# Editing a nanobody against cystathionine beta-lyase

The target is cystathionine beta-lyase from Cytophagales, possibly a single domain of it.

Target sequence: MIVVKKVSDIRDLDAGFTVREKVFVEEQRVPADAEYDIYDKTAHHYLATYNGEPVGAARWRKTEKGIKLERFAVLADYRNLQVGSALLQNVLEDVQTTYPEHLIYLHAQLPAVAFYSRHGFIKEGEIFSECAIDHYKMVYKA

Starting nanobody, numbered sequentially along the chain: QVQLVETGGGLVQPGGSLRLSCTASGFTVRKMIMTWYRQAPGKQRELVAVIWAGSDDTNYTDSVRGRFTISRDNTKNMVYLQMNSLKPEDTAVYYCNVIGRSSWGQGTQVTVSS

This is the structural model for those sequences.
């Protein structure tokens, strides 16, 4: 059973950061000082559990351009169980309720473009690199 | 390479105080979310305190709130845990780490006993 919750306590925060460490730092080799940043304090964090085990994390924050979705991570062993879809749907519901008029966007790694496209995002602009990983900006169109 | 060395543990009576130190090398503590964890005998390691990157903002578990204070000295690249009003249930090995990191130092033993 997949449960998605908005993080409100330190234990859930730690669980989400552990997922991000495993996916971004260990698996993808993102430098730790690029993965964790000053926005982690003020961003809105989400944790996904599968049968009670922490398996997914995400965050969003308000920027000058709109609402940026970031740090969507699912542990490798759980990527075929709809955890990513559940995370994204919960985040989109909260963002659309809180900021119904704001642009929702993200920077998708190339392998994830198809996933976000299936959930109403459209590529904008050219490929660019962050932390030596190629990305597209994608915007939510519904 | 990232190294974290915990010191300052010891034997203390209930109601006493200790200050733990964490010496970091291979990274800058100011840029990281730094944590203290503890592991009591027969229990899982638990998060105790967090100090956020780039600020002095902190978070604590309920069992230590108001008694423990996490801080850092960016000049010395060190993190501290000031522990006041110590209780027997605070007896544990204390570890400092970067949030989410799965490699651990040896820790420092805190024993609260009469």
């Amino acid at each position: 059973m997949i449960v998605v919750k908005k993080v409100s306590d330190i234990r859930d925060l730690d669980a989400g950061f552990t997922v991000r460490e495993k996916v971004f730092v260990e698996e993808q080799r993102v430098p730790a000082d690029a993965e964790y940043d000053i926005y982690d304090k003020t961003a809105h964090h989400y944790l996904a559990t599968y049968n009670g085990e922490p398996v997914g994390a995400a965050r969003w924050r308000k920027t000058e351009k709109g609402i940026k979705l970031e740090r969507f991570a699912v542990l490798a062993d759980y990527r075929n169980l709809q955890v990513g879809s559940a995370l994204l749907q919960n985040v989109l519901e909260d963002v659309q309720t809180t900021y119904p008029e704001h642009l929702i966007y993200l920077h998708a790694q190339l392998p994830a473009v198809a996933f976000y496209s299936r959930h109403g995002f459209i590529k904008e602009g050219e490929i660019f690199s962050e932390c030596a990983i190629d990305h597209y900006k994608m915007v939510y169109k519904a | 390479q990232v190294q974290l060395v915990e010191t300052g543990g010891g034997l203390v009576q209930p109601g006493g105080s200790l200050r733990l130190s964490c010496t970091a090398s291979g990274f800058t503590v100011r840029k990281m979310i730094m944590t203290w964890y503890r592991q009591a005998p027969g229990k899982q390691r638990e998060l105790v305190a967090v100090i956020w990157a780039g600020s002095d903002d902190t978070n604590y578990t309920d069992s230590v709130r108001g008694r423990f204070t996490i801080s850092r000295d960016n000049t010395k690249n060190m993190v501290y845990l000031q522990m006041n009003s110590l209780k027997p249930e605070d007896t544990a090995v204390y570890y400092c780490n970067v949030i989410g990191r799965s490699s651990w130092g040896q820790g420092t033993q805190v024993t609260v006993s009469s």

All structures and binding outcomes here are computed predictions, not laboratory measurements.

## Variant 1: D57N, I99V, R101K

With D57N in CDR2 and I99V and R101K in CDR3, predicted binding is reduced relative to the parent sequence, the best design so far. In the parent, Asp57 lies against the target's Lys41, Ile99 rests on its Asp14 and Phe17, and Arg101 grazes its Glu21. The edits remove a negative charge beside a lysine and shorten two side chains. The variant has no reliable placement, and no single edit can be blamed.

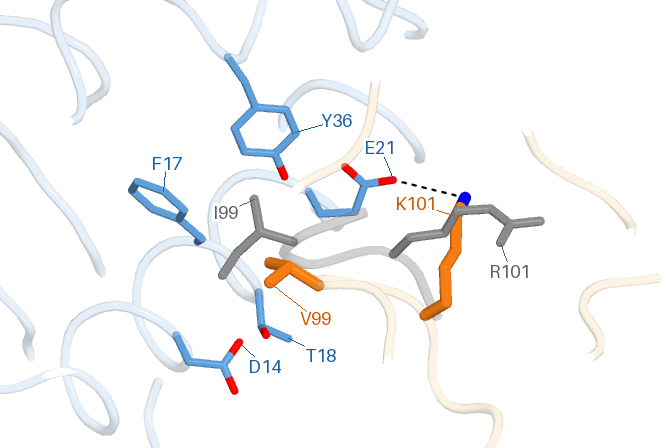
I99V and R101K near the target's Asp14, Phe17 and Glu21, with old side chains gray, new ones orange and target residues blue. Throughout, dashed lines are the polar contacts of just the one model drawn; the description keeps to bonds found in a majority of the models.

## Variant 2: W52F

The CDR2 edit W52F is expected to hurt. Trp52 spreads across the target's Leu13, Phe17, Asp40 and Lys41, whereas the phenylalanine variant finds no dependable position. Aromatic character alone seems insufficient: the patch probably needs tryptophan's broader double ring.

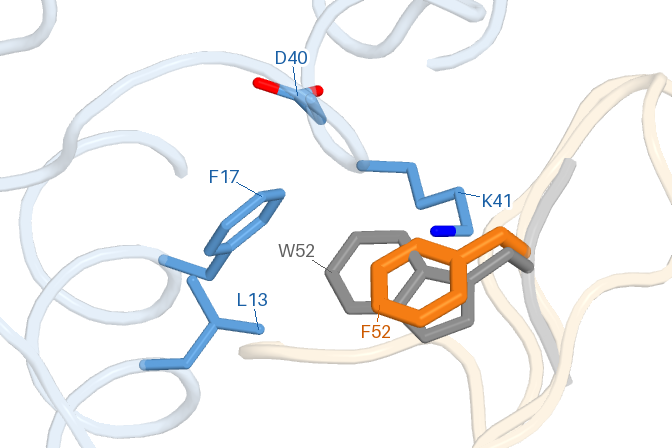
W52F with the target's Leu13, Phe17, Asp40 and Lys41.

## Variant 3: W52Y, N59H, I99V

Combining W52Y and N59H in CDR2 with I99V in CDR3 leaves predicted binding greatly reduced, and the binder's placement is uncertain. Asn59 only brushes the target's Ile10, but Trp52 and Ile99 both contact its Phe17, and both become smaller. Less coverage of that ring is a plausible cause, though the three effects cannot be separated.

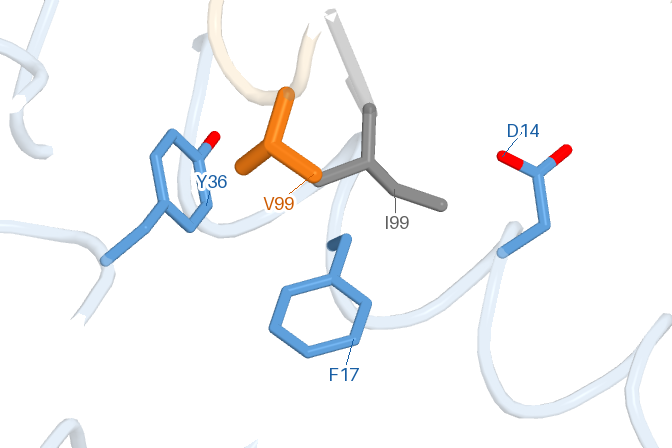
I99V near the target's Asp14, Phe17 and Tyr36, with the variant overlaid on the parent's pose.

## Variant 4: G100K

Predicted binding is essentially unchanged by G100K in CDR3. Gly100 only skims the target, while lysine forms a salt bridge with the target's Asp14, hydrogen-bonds to Thr18 and lies against Phe17, Glu21 and Tyr36. Meanwhile, the binder's Ile99 loses contact with Asp14. The cost of ordering a flexible side chain and stripping away its water may cancel the gains. The parent sequence stays.

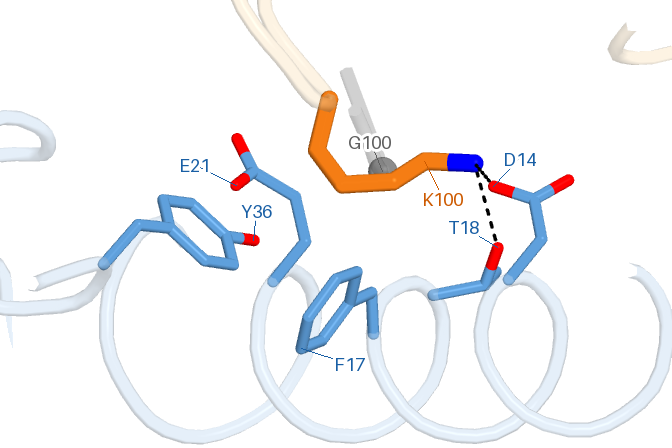
G100K among the target's Asp14, Phe17, Thr18, Glu21 and Tyr36.

## Variant 5: A53K

A53K, in CDR2, is expected to help greatly. Ala53 hardly reaches the target's loop at Asp37 and Ile38. Lysine lies along Asp37 and hydrogen-bonds to the backbone of the target's Asp33 and Tyr36. Its length and amino group appear well suited to reaching backbone oxygens in this acidic region. Elsewhere, the binder's Ile33 gains contact with Tyr36 and its Ile99 leaves Asp14. This variant becomes the parent sequence.

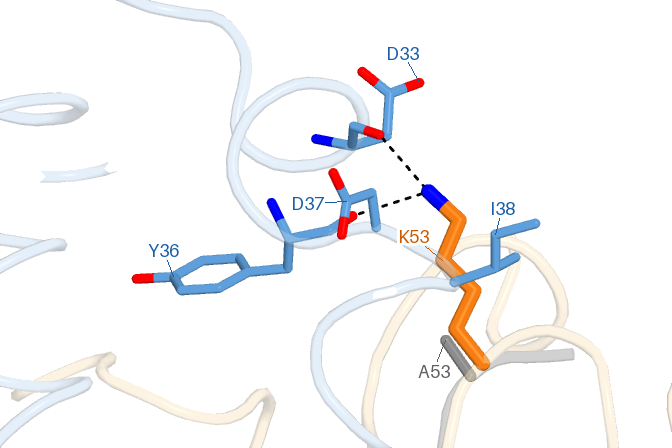
A53K beside the target's Asp33, Tyr36, Asp37 and Ile38.

## Variant 6: I99L

When CDR3 takes I99L, predicted binding is reduced. Ile99 contacts the target's Phe17 and Tyr36, while leucine, which branches one carbon farther out, contacts Phe17 and Asp14. The binder's Gly100 gains backbone hydrogen bonds to Asp14 and Thr18, but its Trp52 comes away from Phe17. In this setting, the lost aromatic contacts may outweigh the new polar ones.

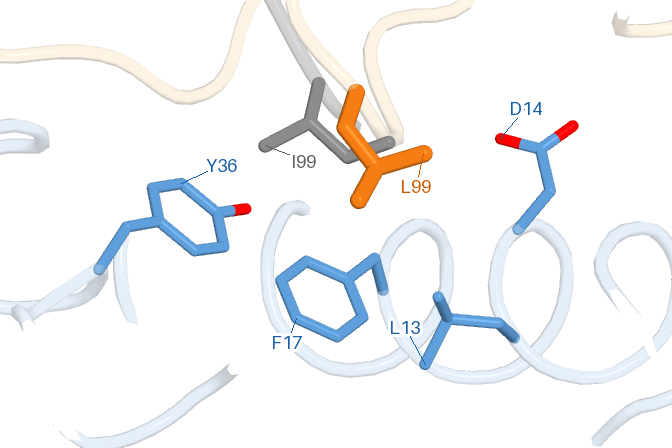
I99L with the target's Leu13, Asp14, Phe17 and Tyr36.

## Variant 7: K53P

K53P in CDR2 is expected to hurt badly. Lys53 bonds to the target's backbone at Asp33 and Tyr36, and with proline the binder has no trustworthy placement. Proline is short, cannot donate a hydrogen bond and restricts the loop's shape, any of which could contribute.

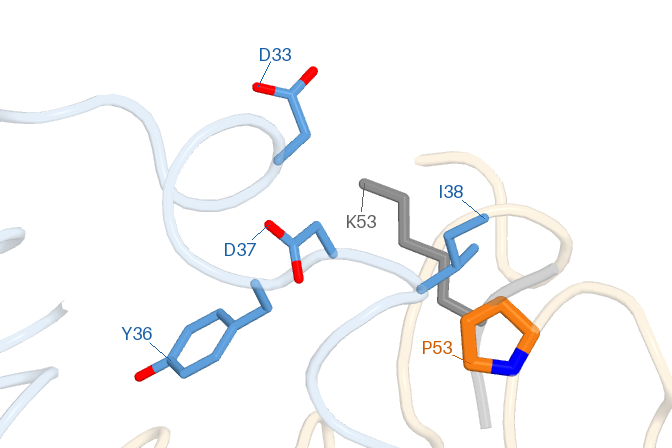
K53P near the target's Asp33, Tyr36, Asp37 and Ile38.

## Variant 8: I33V

After the CDR1 edit I33V, predicted binding is sharply reduced. The binder's Ile33 sits against the target's Tyr36 and Asp40, while valine keeps only a faint contact with Tyr36. Removing one carbon apparently leaves the side chain too short to fill this space.

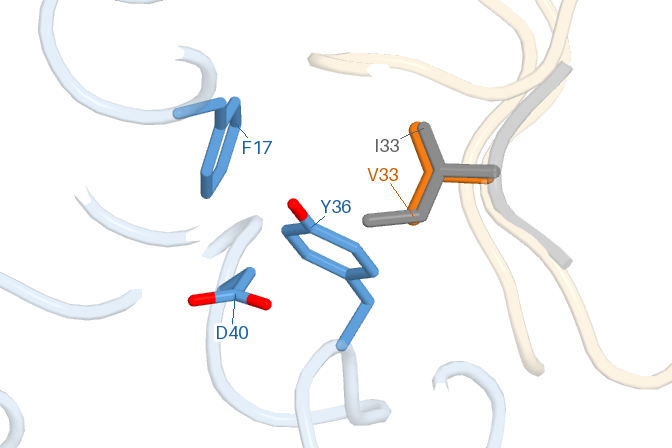
I33V facing the target's Phe17, Tyr36 and Asp40.

## Variant 9: I33H

With I33H in CDR1, predicted binding is improved. Histidine keeps isoleucine's contacts with the target's Tyr36 and Asp40, adds Phe17 and hydrogen-bonds to Asp40. A flat ring with polar nitrogens plausibly suits a site made of two aromatic rings and a carboxylate. The binder's Arg101 also gains a salt bridge with the target's Glu21. The edit joins Lys53 in the parent sequence.

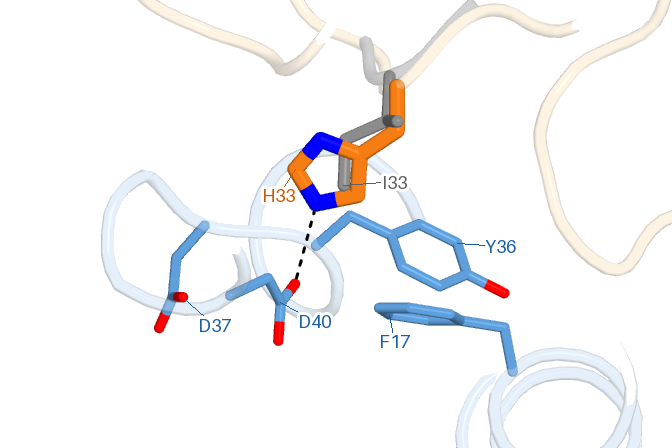
I33H among the target's Phe17, Tyr36, Asp37 and Asp40.

## Variant 10: I99P

I99P in CDR3 leaves predicted binding about the same. Proline retains Ile99's contact with the target's Phe17 and adds Tyr36, to which its backbone also hydrogen-bonds. The binder's Met32, Asn59 and Thr61 pick up contacts with the target's Tyr36, Ile10 and Arg11, respectively, but Arg101 loses its salt bridge with Glu21. Gains and losses seem to balance, and the edit is not kept.

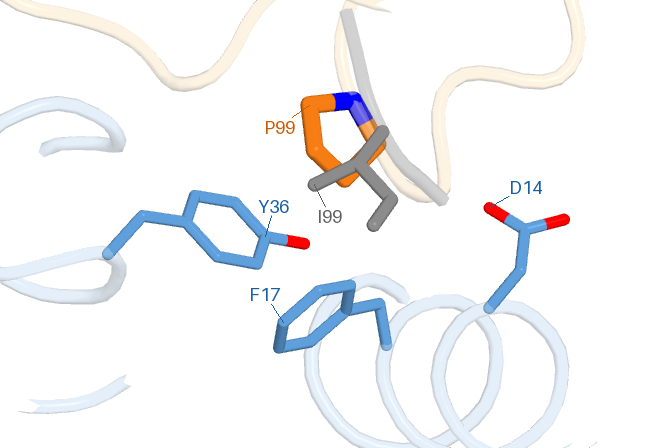
I99P beside the target's Asp14, Phe17 and Tyr36.

## Variant 11: T28A

For T28A in CDR1, predicted binding is effectively unchanged. Neither threonine nor alanine makes a lasting contact with the target, so the lost hydroxyl and methyl groups probably matter little to the interface. The parent sequence keeps Thr28.

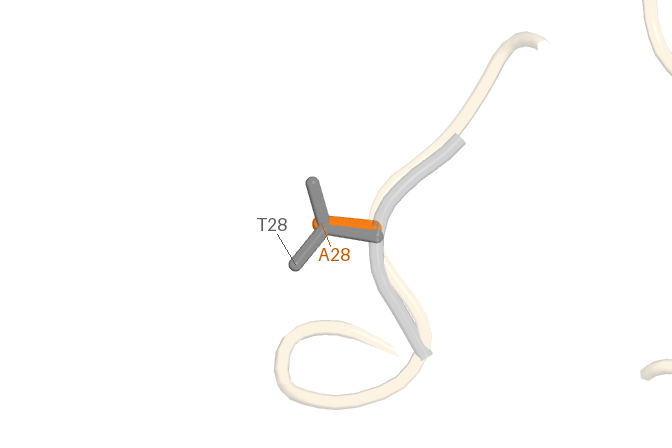
T28A, with no target residue near enough to be drawn.

## Variant 12: K53N

The CDR2 edit K53N is expected to hurt. Asparagine preserves the contact with the target's Asp37 and the hydrogen bond to the Tyr36 backbone, but loses lysine's bond to the Asp33 backbone. A shorter, neutral donor seems able to do only part of the job.

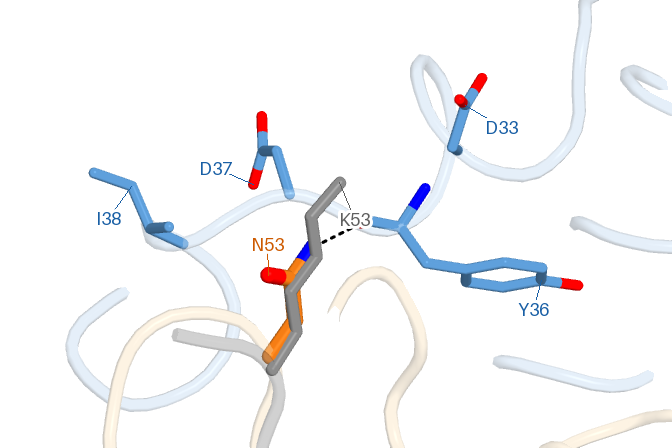
K53N next to the target's Asp33, Tyr36, Asp37 and Ile38.

## Variant 13: M32L, I99L, S102T

Together, M32L in CDR1 and I99L and S102T in CDR3 are expected to help. The binder's Leu32 rests on the target's Ala32 and Asp33, as methionine did, and Leu99 takes over isoleucine's contact with Phe17. Thr102 grazes the target's Thr18, where serine had no stable partner.

These nearly identical contacts do not explain the gain, and no one edit can take the credit. I99L alone reduced predicted binding in an earlier parent, so its effect may depend on its surroundings. All three edits enter the parent sequence.

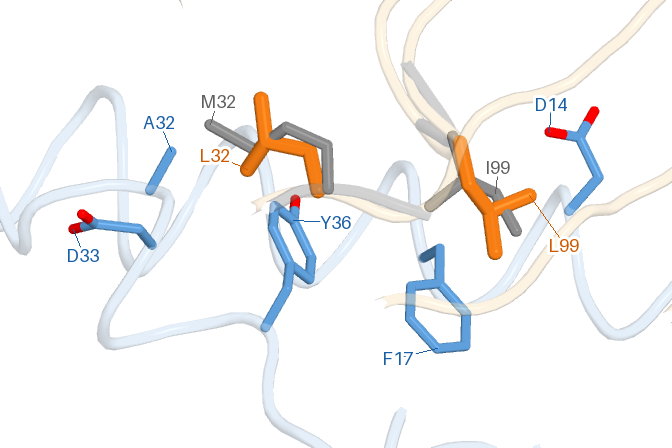
M32L and I99L with the target's Asp14, Phe17, Ala32, Asp33 and Tyr36.

## Variant 14: K53P

Applied to the updated parent sequence, K53P leaves predicted binding greatly reduced. Proline holds no lasting contact, so the bonds to the target's backbone at Asp33 and Tyr36 vanish. The binder's Lys31, Leu32 and Arg101 also lose their interactions with the target's Asp33, Ala32 and Glu21, respectively. New contacts from Leu99 to the target's Asp14 and from Thr102 to its Glu26 do not compensate. Lys53 may therefore help seat other parts of the binder.

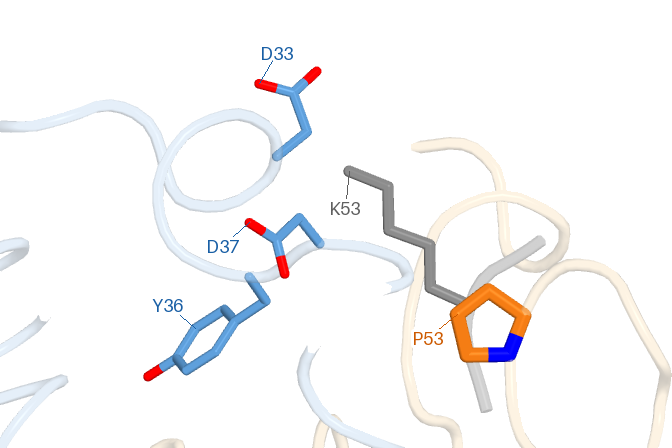
K53P by the target's Asp33, Tyr36 and Asp37.

## Variant 15: W52L, N59S, R101N

W52L and N59S in CDR2, with R101N in CDR3, are expected to hurt severely. In the parent, Trp52 covers the target's Leu13, Asp40 and Lys41, Asn59 lightly meets Ile10, and Arg101 pairs with Glu21. The variant cannot be placed with confidence. Losing both the large ring and the positive charge is a likely cause, but each edit's share is unknown.

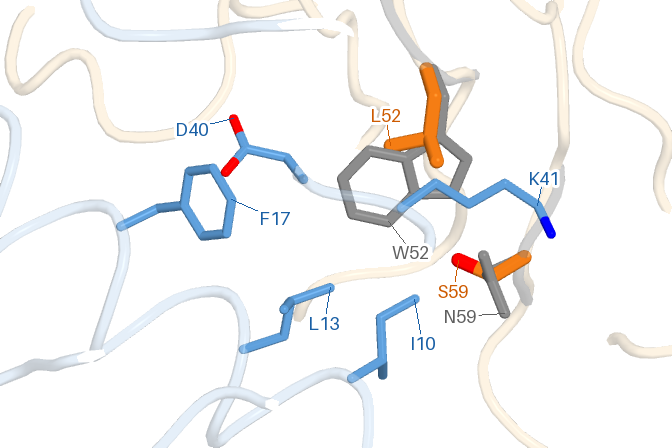
W52L and N59S near the target's Ile10, Leu13, Phe17, Asp40 and Lys41, with the variant overlaid on the parent's pose.

## Variant 16: H33F

Predicted binding is strongly reduced by H33F in CDR1, and no reliable arrangement emerges. The binder's His33 fits against the target's Phe17 and Tyr36 while hydrogen-bonding to Asp40. Phenylalanine offers a larger ring with no polar atom for that carboxylate. Since nonpolar isoleucine was tolerated here, shape probably matters as well as the missing bond.

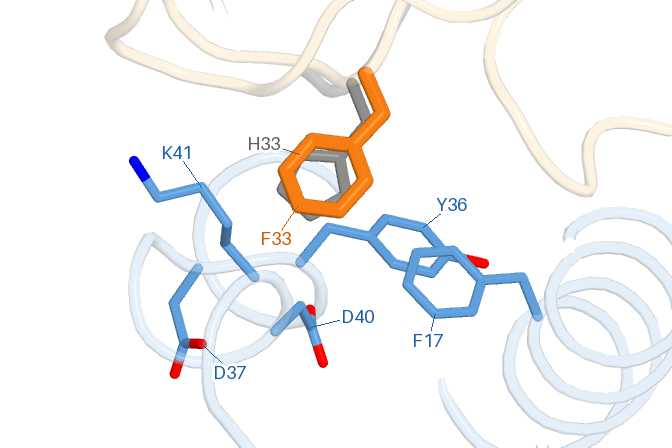
H33F among the target's Phe17, Tyr36, Asp37, Asp40 and Lys41.

## Variant 17: H33R

H33R in CDR1 is expected to hurt a great deal. Arginine still contacts the target's Phe17 and Tyr36, but leaves Asp40 to form salt bridges with Asp14 and Glu21 and a hydrogen bond with Thr18. The binder's Gly100 and Arg101 lose their own bonds to Thr18 and Glu21, while Asn59 gains contact with the target's Ile10. The long side chain appears to compete with CDR3 for partners, so its new bonds come at the expense of existing ones.

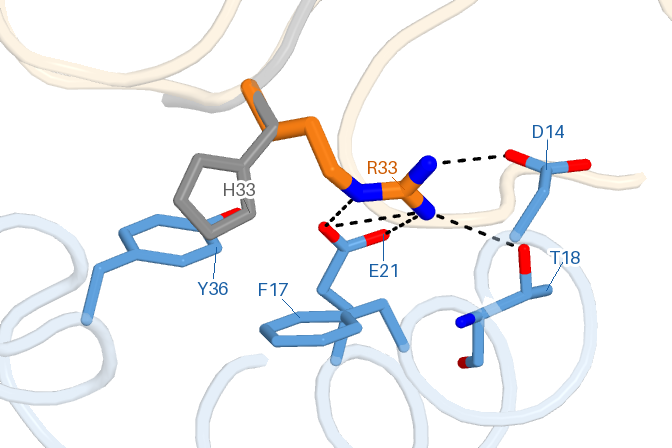
H33R with the target's Asp14, Phe17, Thr18, Glu21 and Tyr36, the parent binder being overlaid on the new pose.

## Variant 18: R101L

With R101L in CDR3, predicted binding is reduced. Arg101 forms a salt bridge with the target's Glu21, which the shorter, uncharged leucine only brushes. The binder's Leu99 gains contact with the target's Asp14, apparently too little to replace the charge pair. The parent sequence is retained.

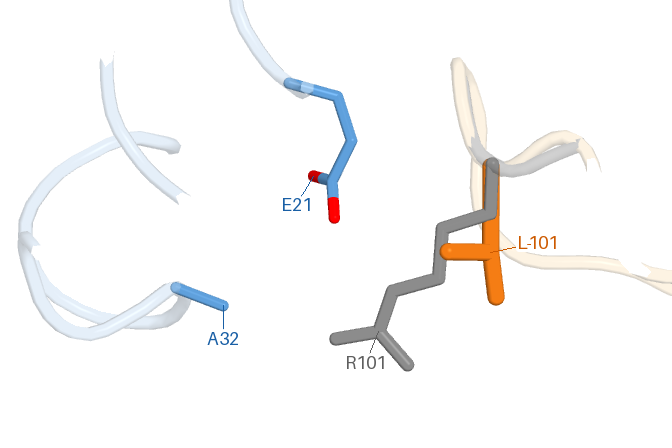
R101L near the target's Glu21 and Ala32.

## The best design

Variant 13 is the best overall, carrying M32L, I33H, A53K, I99L and S102T. Its predicted binding is greatly improved over the starting nanobody, and its interface is modelled with confidence.

Final sequence: QVQLVETGGGLVQPGGSLRLSCTASGFTVRKLHMTWYRQAPGKQRELVAVIWKGSDDTNYTDSVRGRFTISRDNTKNMVYLQMNSLKPEDTAVYYCNVLGRTSWGQGTQVTVSS

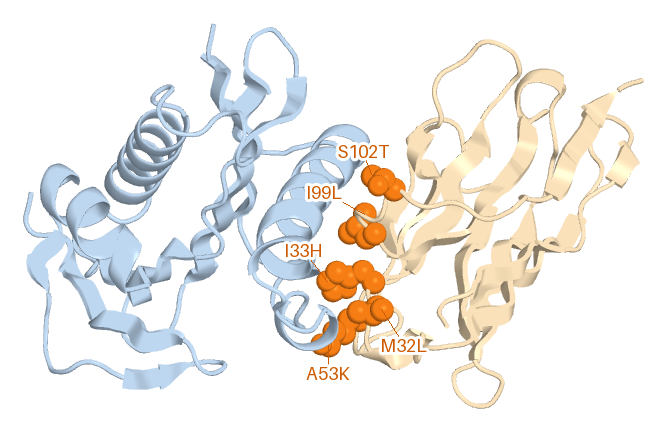
The whole final complex, with the target pale blue, the binder pale orange and side chains that differ from the start shown as orange spheres.

## What this target wants from a binder

The predictions favor three CDR side chains above all. At position 53, lysine has the reach to bond to the target's backbone at both Asp33 and Tyr36. At position 33, histidine fits against the target's Phe17 and Tyr36 while bonding to Asp40. At position 52, tryptophan provides a broad surface over the target's Leu13, Asp40 and Lys41.

Around these, the predictions favor a positive charge at 101 for the target's Glu21 and a nonpolar side chain at 99 against Phe17, with the best choice at 99 seemingly dependent on context. The binder's Lys31 and Leu32 cover the target's Ala32 and Asp33, its Asp57 pairs with Lys41, and its Gly100 backbone bonds to Thr18. The binder's Tyr37, Leu47 and Val50 meet the target's Ile10 and Asp14, though they were never varied.

The predictions argue against a smaller side chain at 52, against alanine, asparagine or proline at 53, and against valine, phenylalanine or arginine at 33. They also give no reason to add positive charge indiscriminately, even on this acidic surface: it is expected to help at 53, make little difference at 100 and hurt at 33. What they favor is a side chain that fits its site and adds interactions without displacing those of its neighbors.